Client: How does an antibody grip a site where exposed hydrophobic side chains sit beside polar groups that are costly to strip of water? My target is an HPr family phosphocarrier protein from Bacillota.

Target: MVRQIKLTQDQVQKFVSVTSKCDFDIDIYYNRYIVDAKSFLGVYGLDFSKSLAVSYEGYNQELEELLGDLAVAC

Starting antibody Fv: VH: QVQLVQSGAEVKKPGSSVKVSCKASGGSFSRDAFSWVRQAPGQGLEWMGRIIVINDVPNYAQKFQGRVTITADKSTSTAYMELSSLRSEDTAVYYCARIGDSEENLSLAFHYWGQGTLVTVSS VL: DIQMTQSPSSVSASVGDRVTITCRASQGVSNMFAWYQQTPGKAPKLLIYAASNLHSGVPSRFSGSGSGTDFTLTISSLQPEDFATYYCQQSYYLPSTFGPGTKVDIK

Folding the sequences together gives this model.
């Protein structure tokens, strides 16, 4: 599962709070910068001007709602 | 127990460079960020820059852009700050500070500080 | 850059007094805000993170409040070991900036 999102600095705390509740690994990346989406410092260090890819295998309702709110249209 | 141990005091001539080390123990070095803060005699705290180790992404205050380089060596768990083209006004105590990557600390607060390194730039 | 101001610049108070220090940021910094204590000759020490959370090992007489632009550190009953300079810090905007400090002297 890969979702494209737009994330702002204001949203990092909420984003990580949601990803940290998931019992499966979640990656967030752009280009070659792949970081653990559960890592606040890793996510905070991303370039927020870019569209970010979120990659995971699993289901969590709160995560799907969050990613839907942040989604970038294909 | 998290500890930050900095290299010893240095006396430098104007125009030269200094590189201060900050050896970290405890915690997960590769998931943390390290900031450098200086304090001139009798003055307040001045943020110089930071490095987010996992991304290898430094950020510098504009005042120091072009003169400061902040790096991290994962193999030795050591952060470095190098300041070039030294002037007498660069005389200060230089602190490293560690930002932990934990769920409880989403505010980028500096939880741990090194003991400080006095750099004196002689006239 | 975000300008941080602190008030008062210094205060002289007795053991047992309530001391209140205020800090104002020139723009809203959310809760990405901290308070530090520095005694002479030592590194700063974290007191309060995320505006209101007490750092581990910090006595409960310290408390923080505020959000956005206006923040307050309160020492509910001043003790002799609280003689120090107190700094506020915002970490929302780059560069991170500190307030000018508030010196607390105990009579």
């Amino acid at each position: 599962m890969v979702r494209q999102i737009k994330l702002t600095q204001d949203q990092v705390q909420k984003f990580v709070s949601v990803t940290s509740k998931c019992d499966f690994d979640i990656d967030i990346y752009y280009n070659r910068y792949i970081v653990d989406a559960k890592s606040f410092l890793g996510v905070y260090g991303l370039d927020f001007s870019k569209s970010l890819a979120v990659s995971y295998e699993g289901y969590n309702q709160e995560l799907e709602e969050l990613l839907g709110d942040l989604a970038v249209a294909c | 127990q998290v500890q930050l141990v900095q290299s010893g005091a240095e006396v430098k001539k104007p125009g030269s460079s200094v590189k201060v080390s900050c050896k970290a123990s405890g915690g997960s070095f590769s998931r943390d960020a390290f900031s450098w803060v200086r304090q001139a005699p009798g003055q307040g705290l001045e943020w110089m820059g930071r490095i987010i180790v996992i991304n290898d992404v430094p950020n510098y205050a504009q005042k120091f852009q072009g003169r400061v380089t902040i790096t991290a060596d994962k193999s030795t768990s050591t952060a470095y700050m190098e300041l070039s083209s030294l002037r007498s006004e660069d005389t200060a105590v230089y602190y490293c500070a560690r930002i932990g990557d934990s769920e409880e600390n989403l505010s980028l607060a500096f939880h741990y500080w090194g003991q400080g390194t006095l750099v004196t730039v002689s006239s | 850059d975000i300008q941080m101001t602190q008030s008062p610049s210094s205060v002289s108070a007795s053991v047992g007094d309530r001391v209140t220090i205020t800090c104002r940021a020139s723009q809203g910094v959310s809760n990405m805000f901290a308070w530090y204590q520095q005694t002479p000759g030592k590194a700063p020490k974290l007191l309060i993170y995320a505006a209101s959370n007490l750092h581990s090992g910090v006595p409960s007489r310290f408390s923080g409040s505020g959000s956005g632009t206006d923040f307050t550190l309160t020492i509910s009953s001043l003790q002799p070991e609280d003689f120090a300079t107190y700094y506020c810090q915002q970490s929302y905007y780059l560069p991170s900036t500190f307030g000018p400090g508030t010196k607390v002297d105990i009579k």

Consultant: It needs both close packing and well-placed hydrogen bonds. Every structure and outcome here is inferred from computer modelling, not measured. Binder residues are marked heavy or light, unmarked residues are the target's, and numbering runs sequentially along each chain. Initially, the heavy loops gather around Phe40 and Leu41, while the light chain meets Gln9, Asp10, Gln13 and Tyr44.

Client: After light p.Tyr92Phe, how well does the antibody bind?

Consultant: Probably about as well as before. This CDR-L3 residue keeps its backbone hydrogen bond to Gln9, and packs against Asp10 instead of hydrogen bonding to it. Heavy Asn55 also loses its bond to Gly42. The hydroxyl seems dispensable in this setting, but the starting design remains the running best.

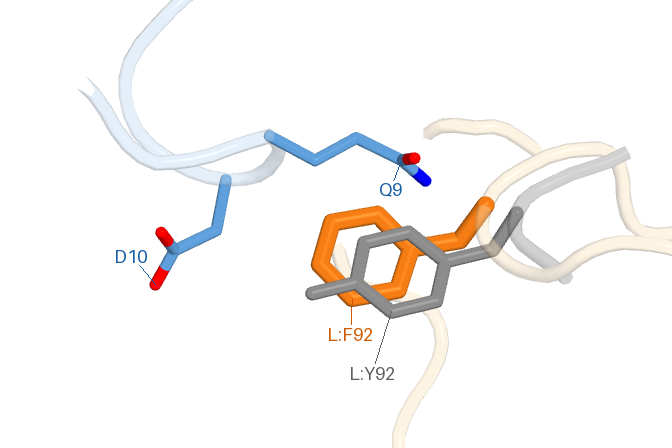
Light p.Tyr92Phe beside Gln9 and Asp10, with the old side chain gray, the new one orange and target residues blue. Throughout, dashed lines are the polar contacts of just the one model drawn; the discussion ignores those that don't recur across predictions.

Client: Would light p.Tyr92Arg be an upgrade?

Consultant: No, the prediction is more of a wash. The Gln9 bond stays, and a salt bridge replaces the hydrogen bond to Asp10. Desolvating the charges may cancel what pairing them earns. Tyrosine stays.

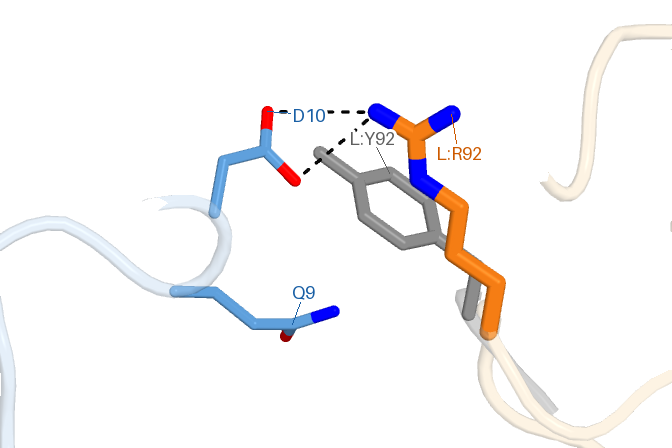
Light p.Tyr92Arg with Gln9 and Asp10.

Client: Any binding penalty from heavy p.Arg50Phe/p.Ser107Gln?

Consultant: Yes, a predicted penalty, so both are dropped. Heavy Arg50 in CDR-H2 only grazes Tyr44, and heavy Ser107 in CDR-H3 has no steady contact. The variant cannot be placed reliably, leaving the cause unclear.

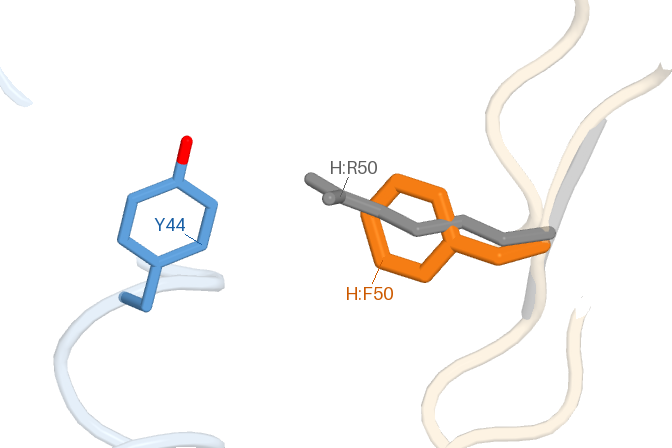
Heavy p.Arg50Phe near Tyr44, laid onto the earlier design's pose.

Client: Does heavy p.Asp32Glu with light p.Tyr92Ser improve complementarity?

Consultant: No, predicted binding worsens, and neither is kept. Heavy Asp32 in CDR-H1 merely brushes Leu41. Serine at light 92 may be too short to reach Asp10, unlike the larger residues tolerated there, but with paired substitutions and an uncertain pose, that is conjecture.

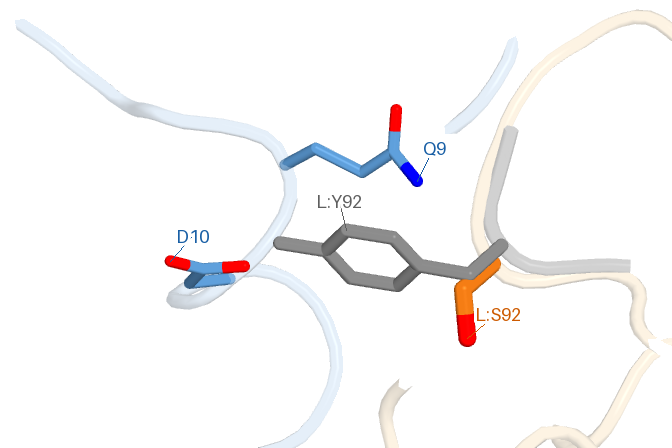
Light p.Tyr92Ser near Gln9 and Asp10, laid onto the earlier design's pose.

Client: How well does it bind after heavy p.Ile54Leu?

Consultant: Probably less well, so isoleucine stays. It makes only glancing contact with Gly42, and the leucine design has no dependable pose. Branching near the backbone might help shape CDR-H2, though the contacts cannot establish that.

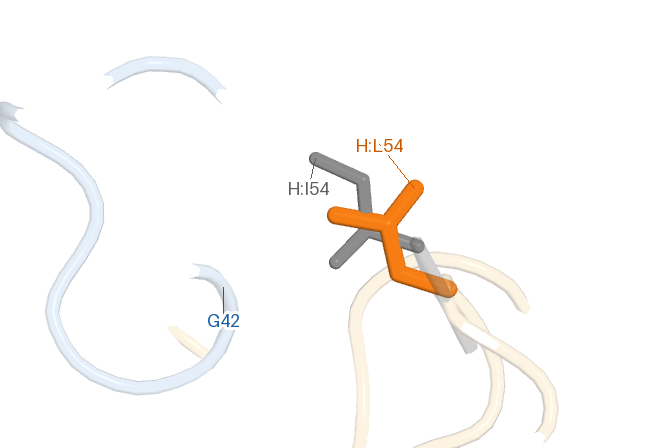
Heavy p.Ile54Leu near Gly42.

Client: Suppose someone swaps in heavy p.Asn55Tyr and light p.His55Phe. Is that an upgrade?

Consultant: Yes, a predicted upgrade, and the new running best. In CDR-H2, heavy Asn55 hydrogen bonds to the backbones of Gly42 and Gly45. Tyrosine retains the Gly42 bond and packs against both glycines, Tyr33 and Val35. Glycines leave a helix surface open, which plausibly suits a broad ring. Heavy Leu106 also gains packing on Val16. Light 55 has no steady contact either way, but an indirect contribution remains possible.

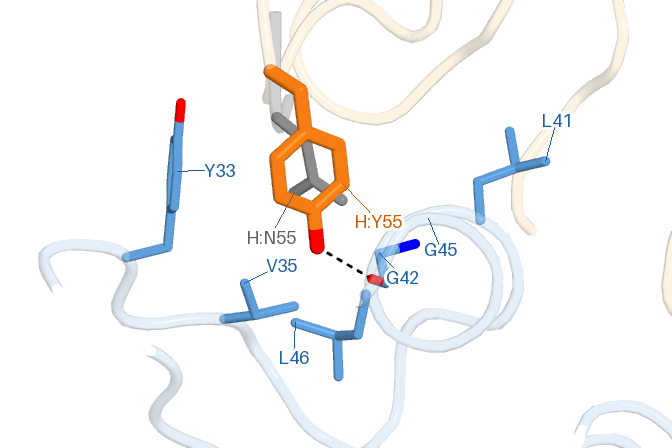
Heavy p.Asn55Tyr among Tyr33, Val35, Leu41, Gly42, Gly45 and Leu46.

Client: Is there a penalty for light p.Ala50Asn?

Consultant: None; the model shows a bonus, and this becomes the running best. The CDR-L2 alanine has no steady contact, whereas asparagine just reaches Gln13, a chemically compatible amide. Light Tyr92 gains packing on Asp10, while heavy Ala33 loses packing on Leu41. These small shifts only partly explain the gain.

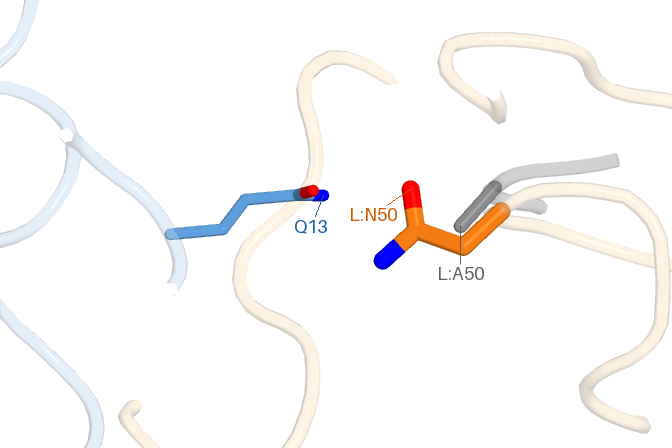
Light p.Ala50Asn near Gln13.

Client: Does light p.Asn50Ile improve the fit?

Consultant: No, predicted binding worsens sharply, so asparagine stays. Isoleucine also skims Gln13, but cannot offer it a side-chain hydrogen bond. Heavy Ala33 regains Leu41, while heavy Asp101 loses its contacts with Ser39 and its bond to the Phe40 backbone. A bulky nonpolar group here may shift the whole docking arrangement.

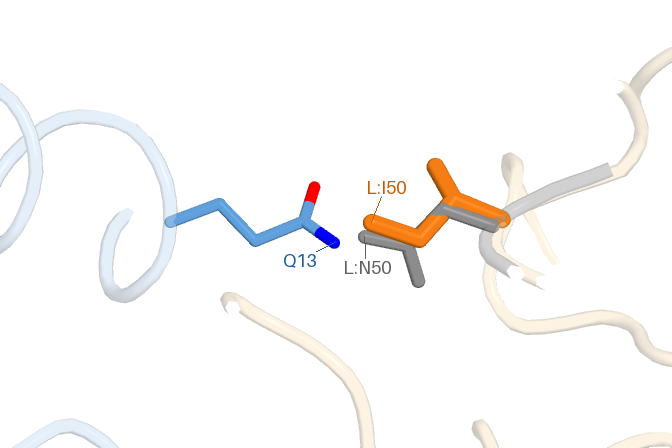
Light p.Asn50Ile near Gln13.

Client: After heavy p.Ala33Ser/p.Leu106Ile, how well does it bind?

Consultant: Probably far less well, and both are discarded. Heavy Ala33 sits at the edge of Leu41. Heavy Leu106 in CDR-H3 packs on Val16, Ser17 and Phe40, with a backbone bond to Gln13. Added polarity or altered branching could disturb these surfaces, but no trustworthy pose emerges to tell us which.

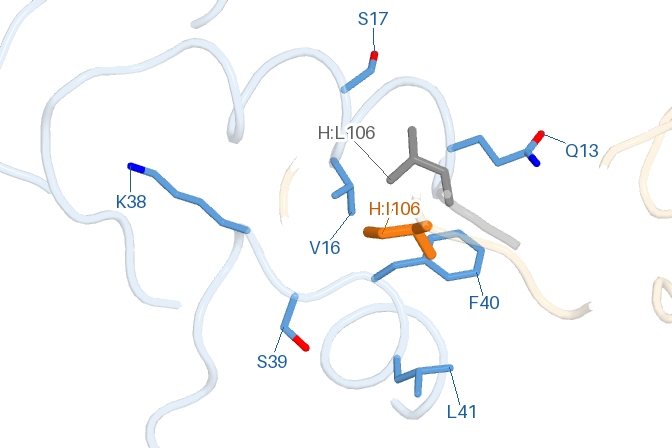
Heavy p.Leu106Ile near Gln13, Val16, Ser17 and Phe40, laid onto the earlier design's pose.

Client: Would heavy p.Glu103Pro/p.Phe110Met be an upgrade?

Consultant: No, a computed draw, and the running best stands. In CDR-H3, heavy Glu103 packs on Ser20, whereas proline lightly meets Gln13, Val16 and Phe40. Heavy 110 makes no steady contact in either form. Heavy Leu106 loses its Gln13 bond and its packing on Val16 and Ser17, while heavy Ile52 gains Leu41. The changes may offset each other.

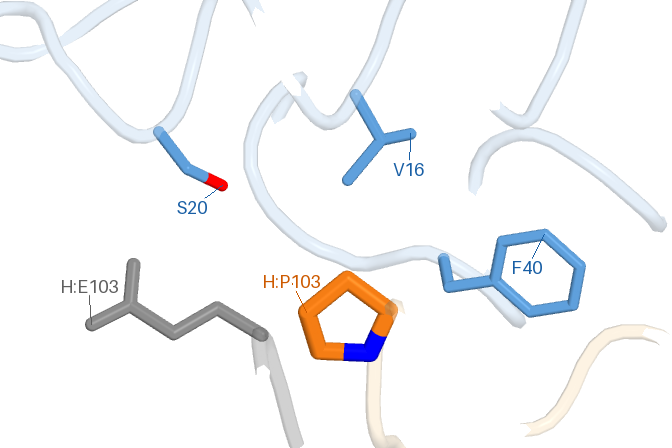
Heavy p.Glu103Pro near Val16, Ser20 and Phe40.

Client: Any penalty from light p.Tyr92Phe on the current running best?

Consultant: Yes, a modelled penalty, so tyrosine is retained. Both rings pack on Gln9 and Asp10 and keep the backbone bond, but phenylalanine forfeits the hydrogen bond to Asp10. That loss was tolerated earlier, so the hydroxyl's value apparently depends on the surrounding interface.

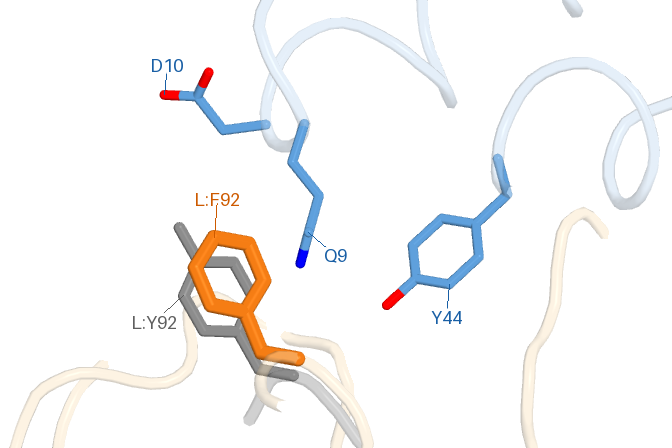
Light p.Tyr92Phe with Gln9, Asp10 and Tyr44.

Client: Does heavy p.Gly100Leu improve complementarity?

Consultant: Yes, predicted binding improves, giving a new running best. Either residue makes only marginal contact with Leu41, though heavy Ile52 now packs against it. Replacing glycine may steady CDR-H3, since direct contact explains little.

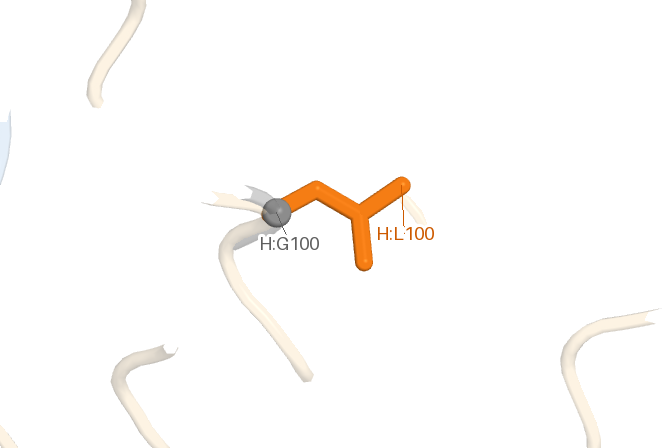
Heavy p.Gly100Leu, with no target residue close enough to be drawn.

Client: How well does it bind after heavy p.Arg31Tyr/p.Asp101Gly?

Consultant: Probably much less well, and neither is kept. In CDR-H3, heavy Asp101 hydrogen bonds to Ser39 and the backbones of Phe40 and Leu41, as a carboxylate can at the start of a helix. Glycine loses all those bonds. Tyrosine at heavy 31 still grazes Asp36 and Leu41 but removes a positive charge near Asp36, and heavy Tyr55 loses packing on Tyr30. The lost carboxylate is the likelier cause, though it isn't isolated.

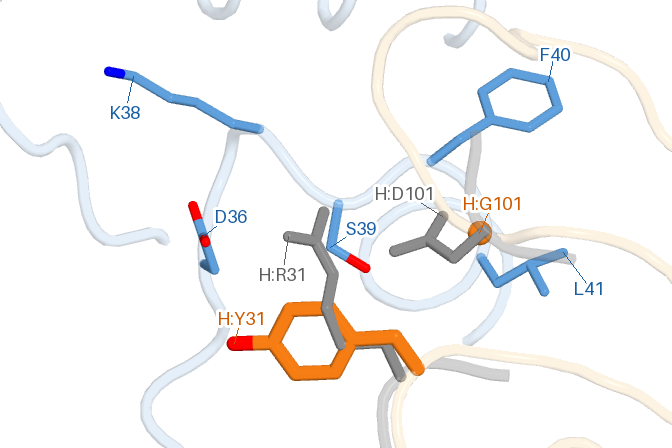
Heavy p.Arg31Tyr/p.Asp101Gly with Asp36, Lys38, Ser39, Phe40 and Leu41.

Client: Suppose we swap in heavy p.Leu108Val and light p.Met32Glu. An upgrade?

Consultant: Yes, an expected upgrade, and both join the running best. In CDR-H3, valine gives up leucine's packing on Phe40 but keeps Tyr44. In CDR-L1, methionine's faint contacts give way to a glutamate that packs against and hydrogen bonds to Gln9 and Tyr44. Light Ser30 also gains a bond to Asp10, and the light Ser91 backbone gains one to Tyr44. The smaller valine might make room for this polar network, so the credit belongs to the pair.

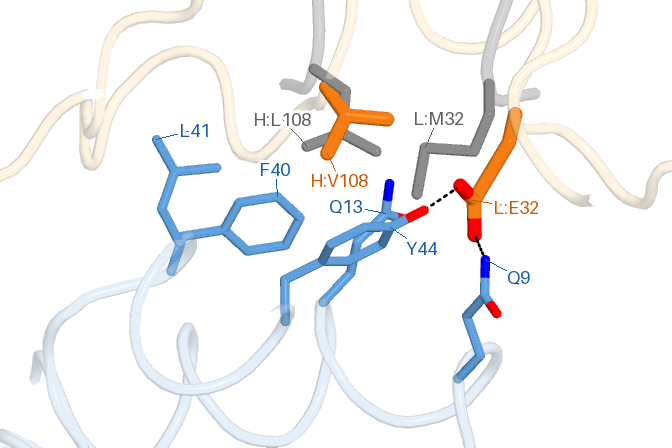
Heavy p.Leu108Val and light p.Met32Glu with Gln9, Gln13, Phe40, Leu41 and Tyr44.

Client: Any penalty from heavy p.Val108Phe?

Consultant: Yes, a large predicted one, so valine stays. The ring adds packing on Phe40 and Leu41 to that on Tyr44, yet more contact need not mean a better fit. It may crowd a space that accommodates valine or leucine.

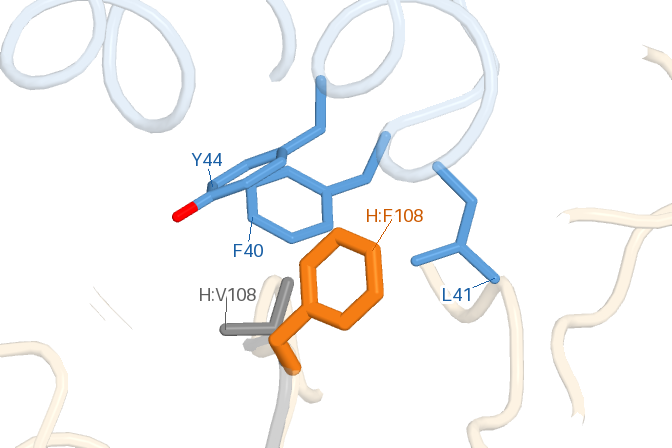
Heavy p.Val108Phe against Phe40, Leu41 and Tyr44.

Client: Does heavy p.Leu106Phe improve complementarity?

Consultant: No, predicted binding is essentially unchanged, and leucine stays. The ring keeps Ser17 and Phe40 and adds packing on Gln13 and Val16, but the backbone bond to Gln13 disappears, perhaps an even trade.

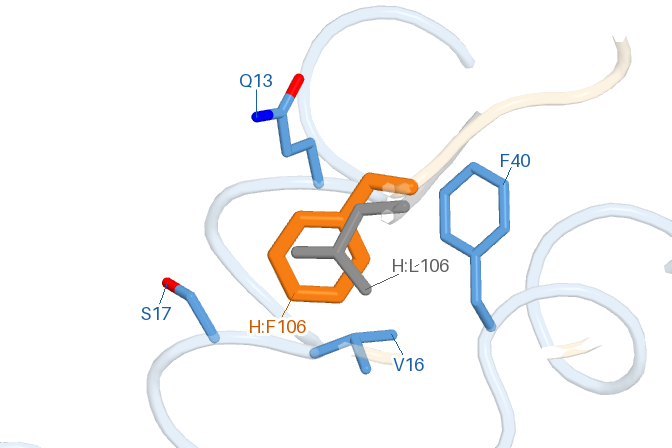
Heavy p.Leu106Phe with Gln13, Val16, Ser17 and Phe40.

Client: Which design is best overall?

Consultant: The one carrying heavy p.Asn55Tyr/p.Gly100Leu/p.Leu108Val and light p.Met32Glu/p.Ala50Asn/p.His55Phe. It is predicted to bind far better than the start, with a confidently modelled interface.

Final design: VH: QVQLVQSGAEVKKPGSSVKVSCKASGGSFSRDAFSWVRQAPGQGLEWMGRIIVIYDVPNYAQKFQGRVTITADKSTSTAYMELSSLRSEDTAVYYCARILDSEENLSVAFHYWGQGTLVTVSS VL: DIQMTQSPSSVSASVGDRVTITCRASQGVSNEFAWYQQTPGKAPKLLIYNASNLFSGVPSRFSGSGSGTDFTLTISSLQPEDFATYYCQQSYYLPSTFGPGTKVDIK

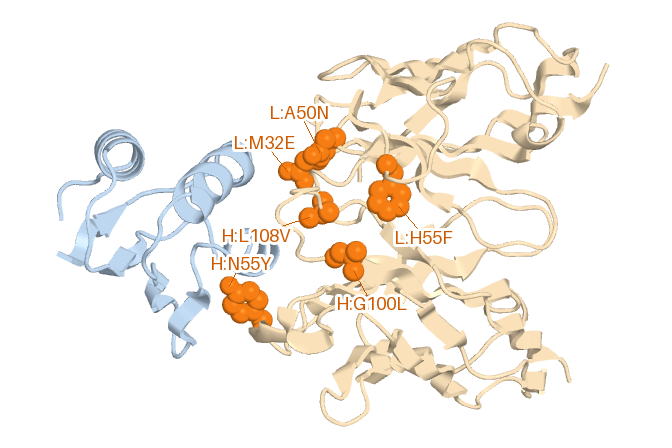
The final complex, with the target pale blue, the binder pale orange and side chains differing from the start as orange spheres.

Client: So what does this target want from a binder?

Consultant: The predictions favor hydrophobic packing framed by matched polar groups. On the heavy chain, that means tyrosine at 55 over Gly42 and Gly45, Ile99 against Leu41, leucine or phenylalanine at 106 against Phe40, and a compact aliphatic residue at 108 against Tyr44. Heavy Asp101 anchors Ser39 and the adjoining backbone, heavy Arg31 forms a salt bridge with Asp36, and heavy Leu100 seems to help indirectly.

On the light chain, they favor hydrogen bonding: Glu32 to Gln9 and Tyr44, Asn50 to Gln13, and Ser30 and Tyr92 to Asp10. They argue against phenylalanine at heavy 108, isoleucine at light 50, leucine at heavy 54, removing heavy Asp101 and Arg31 together, and dropping the light Tyr92 hydroxyl in the refined interface.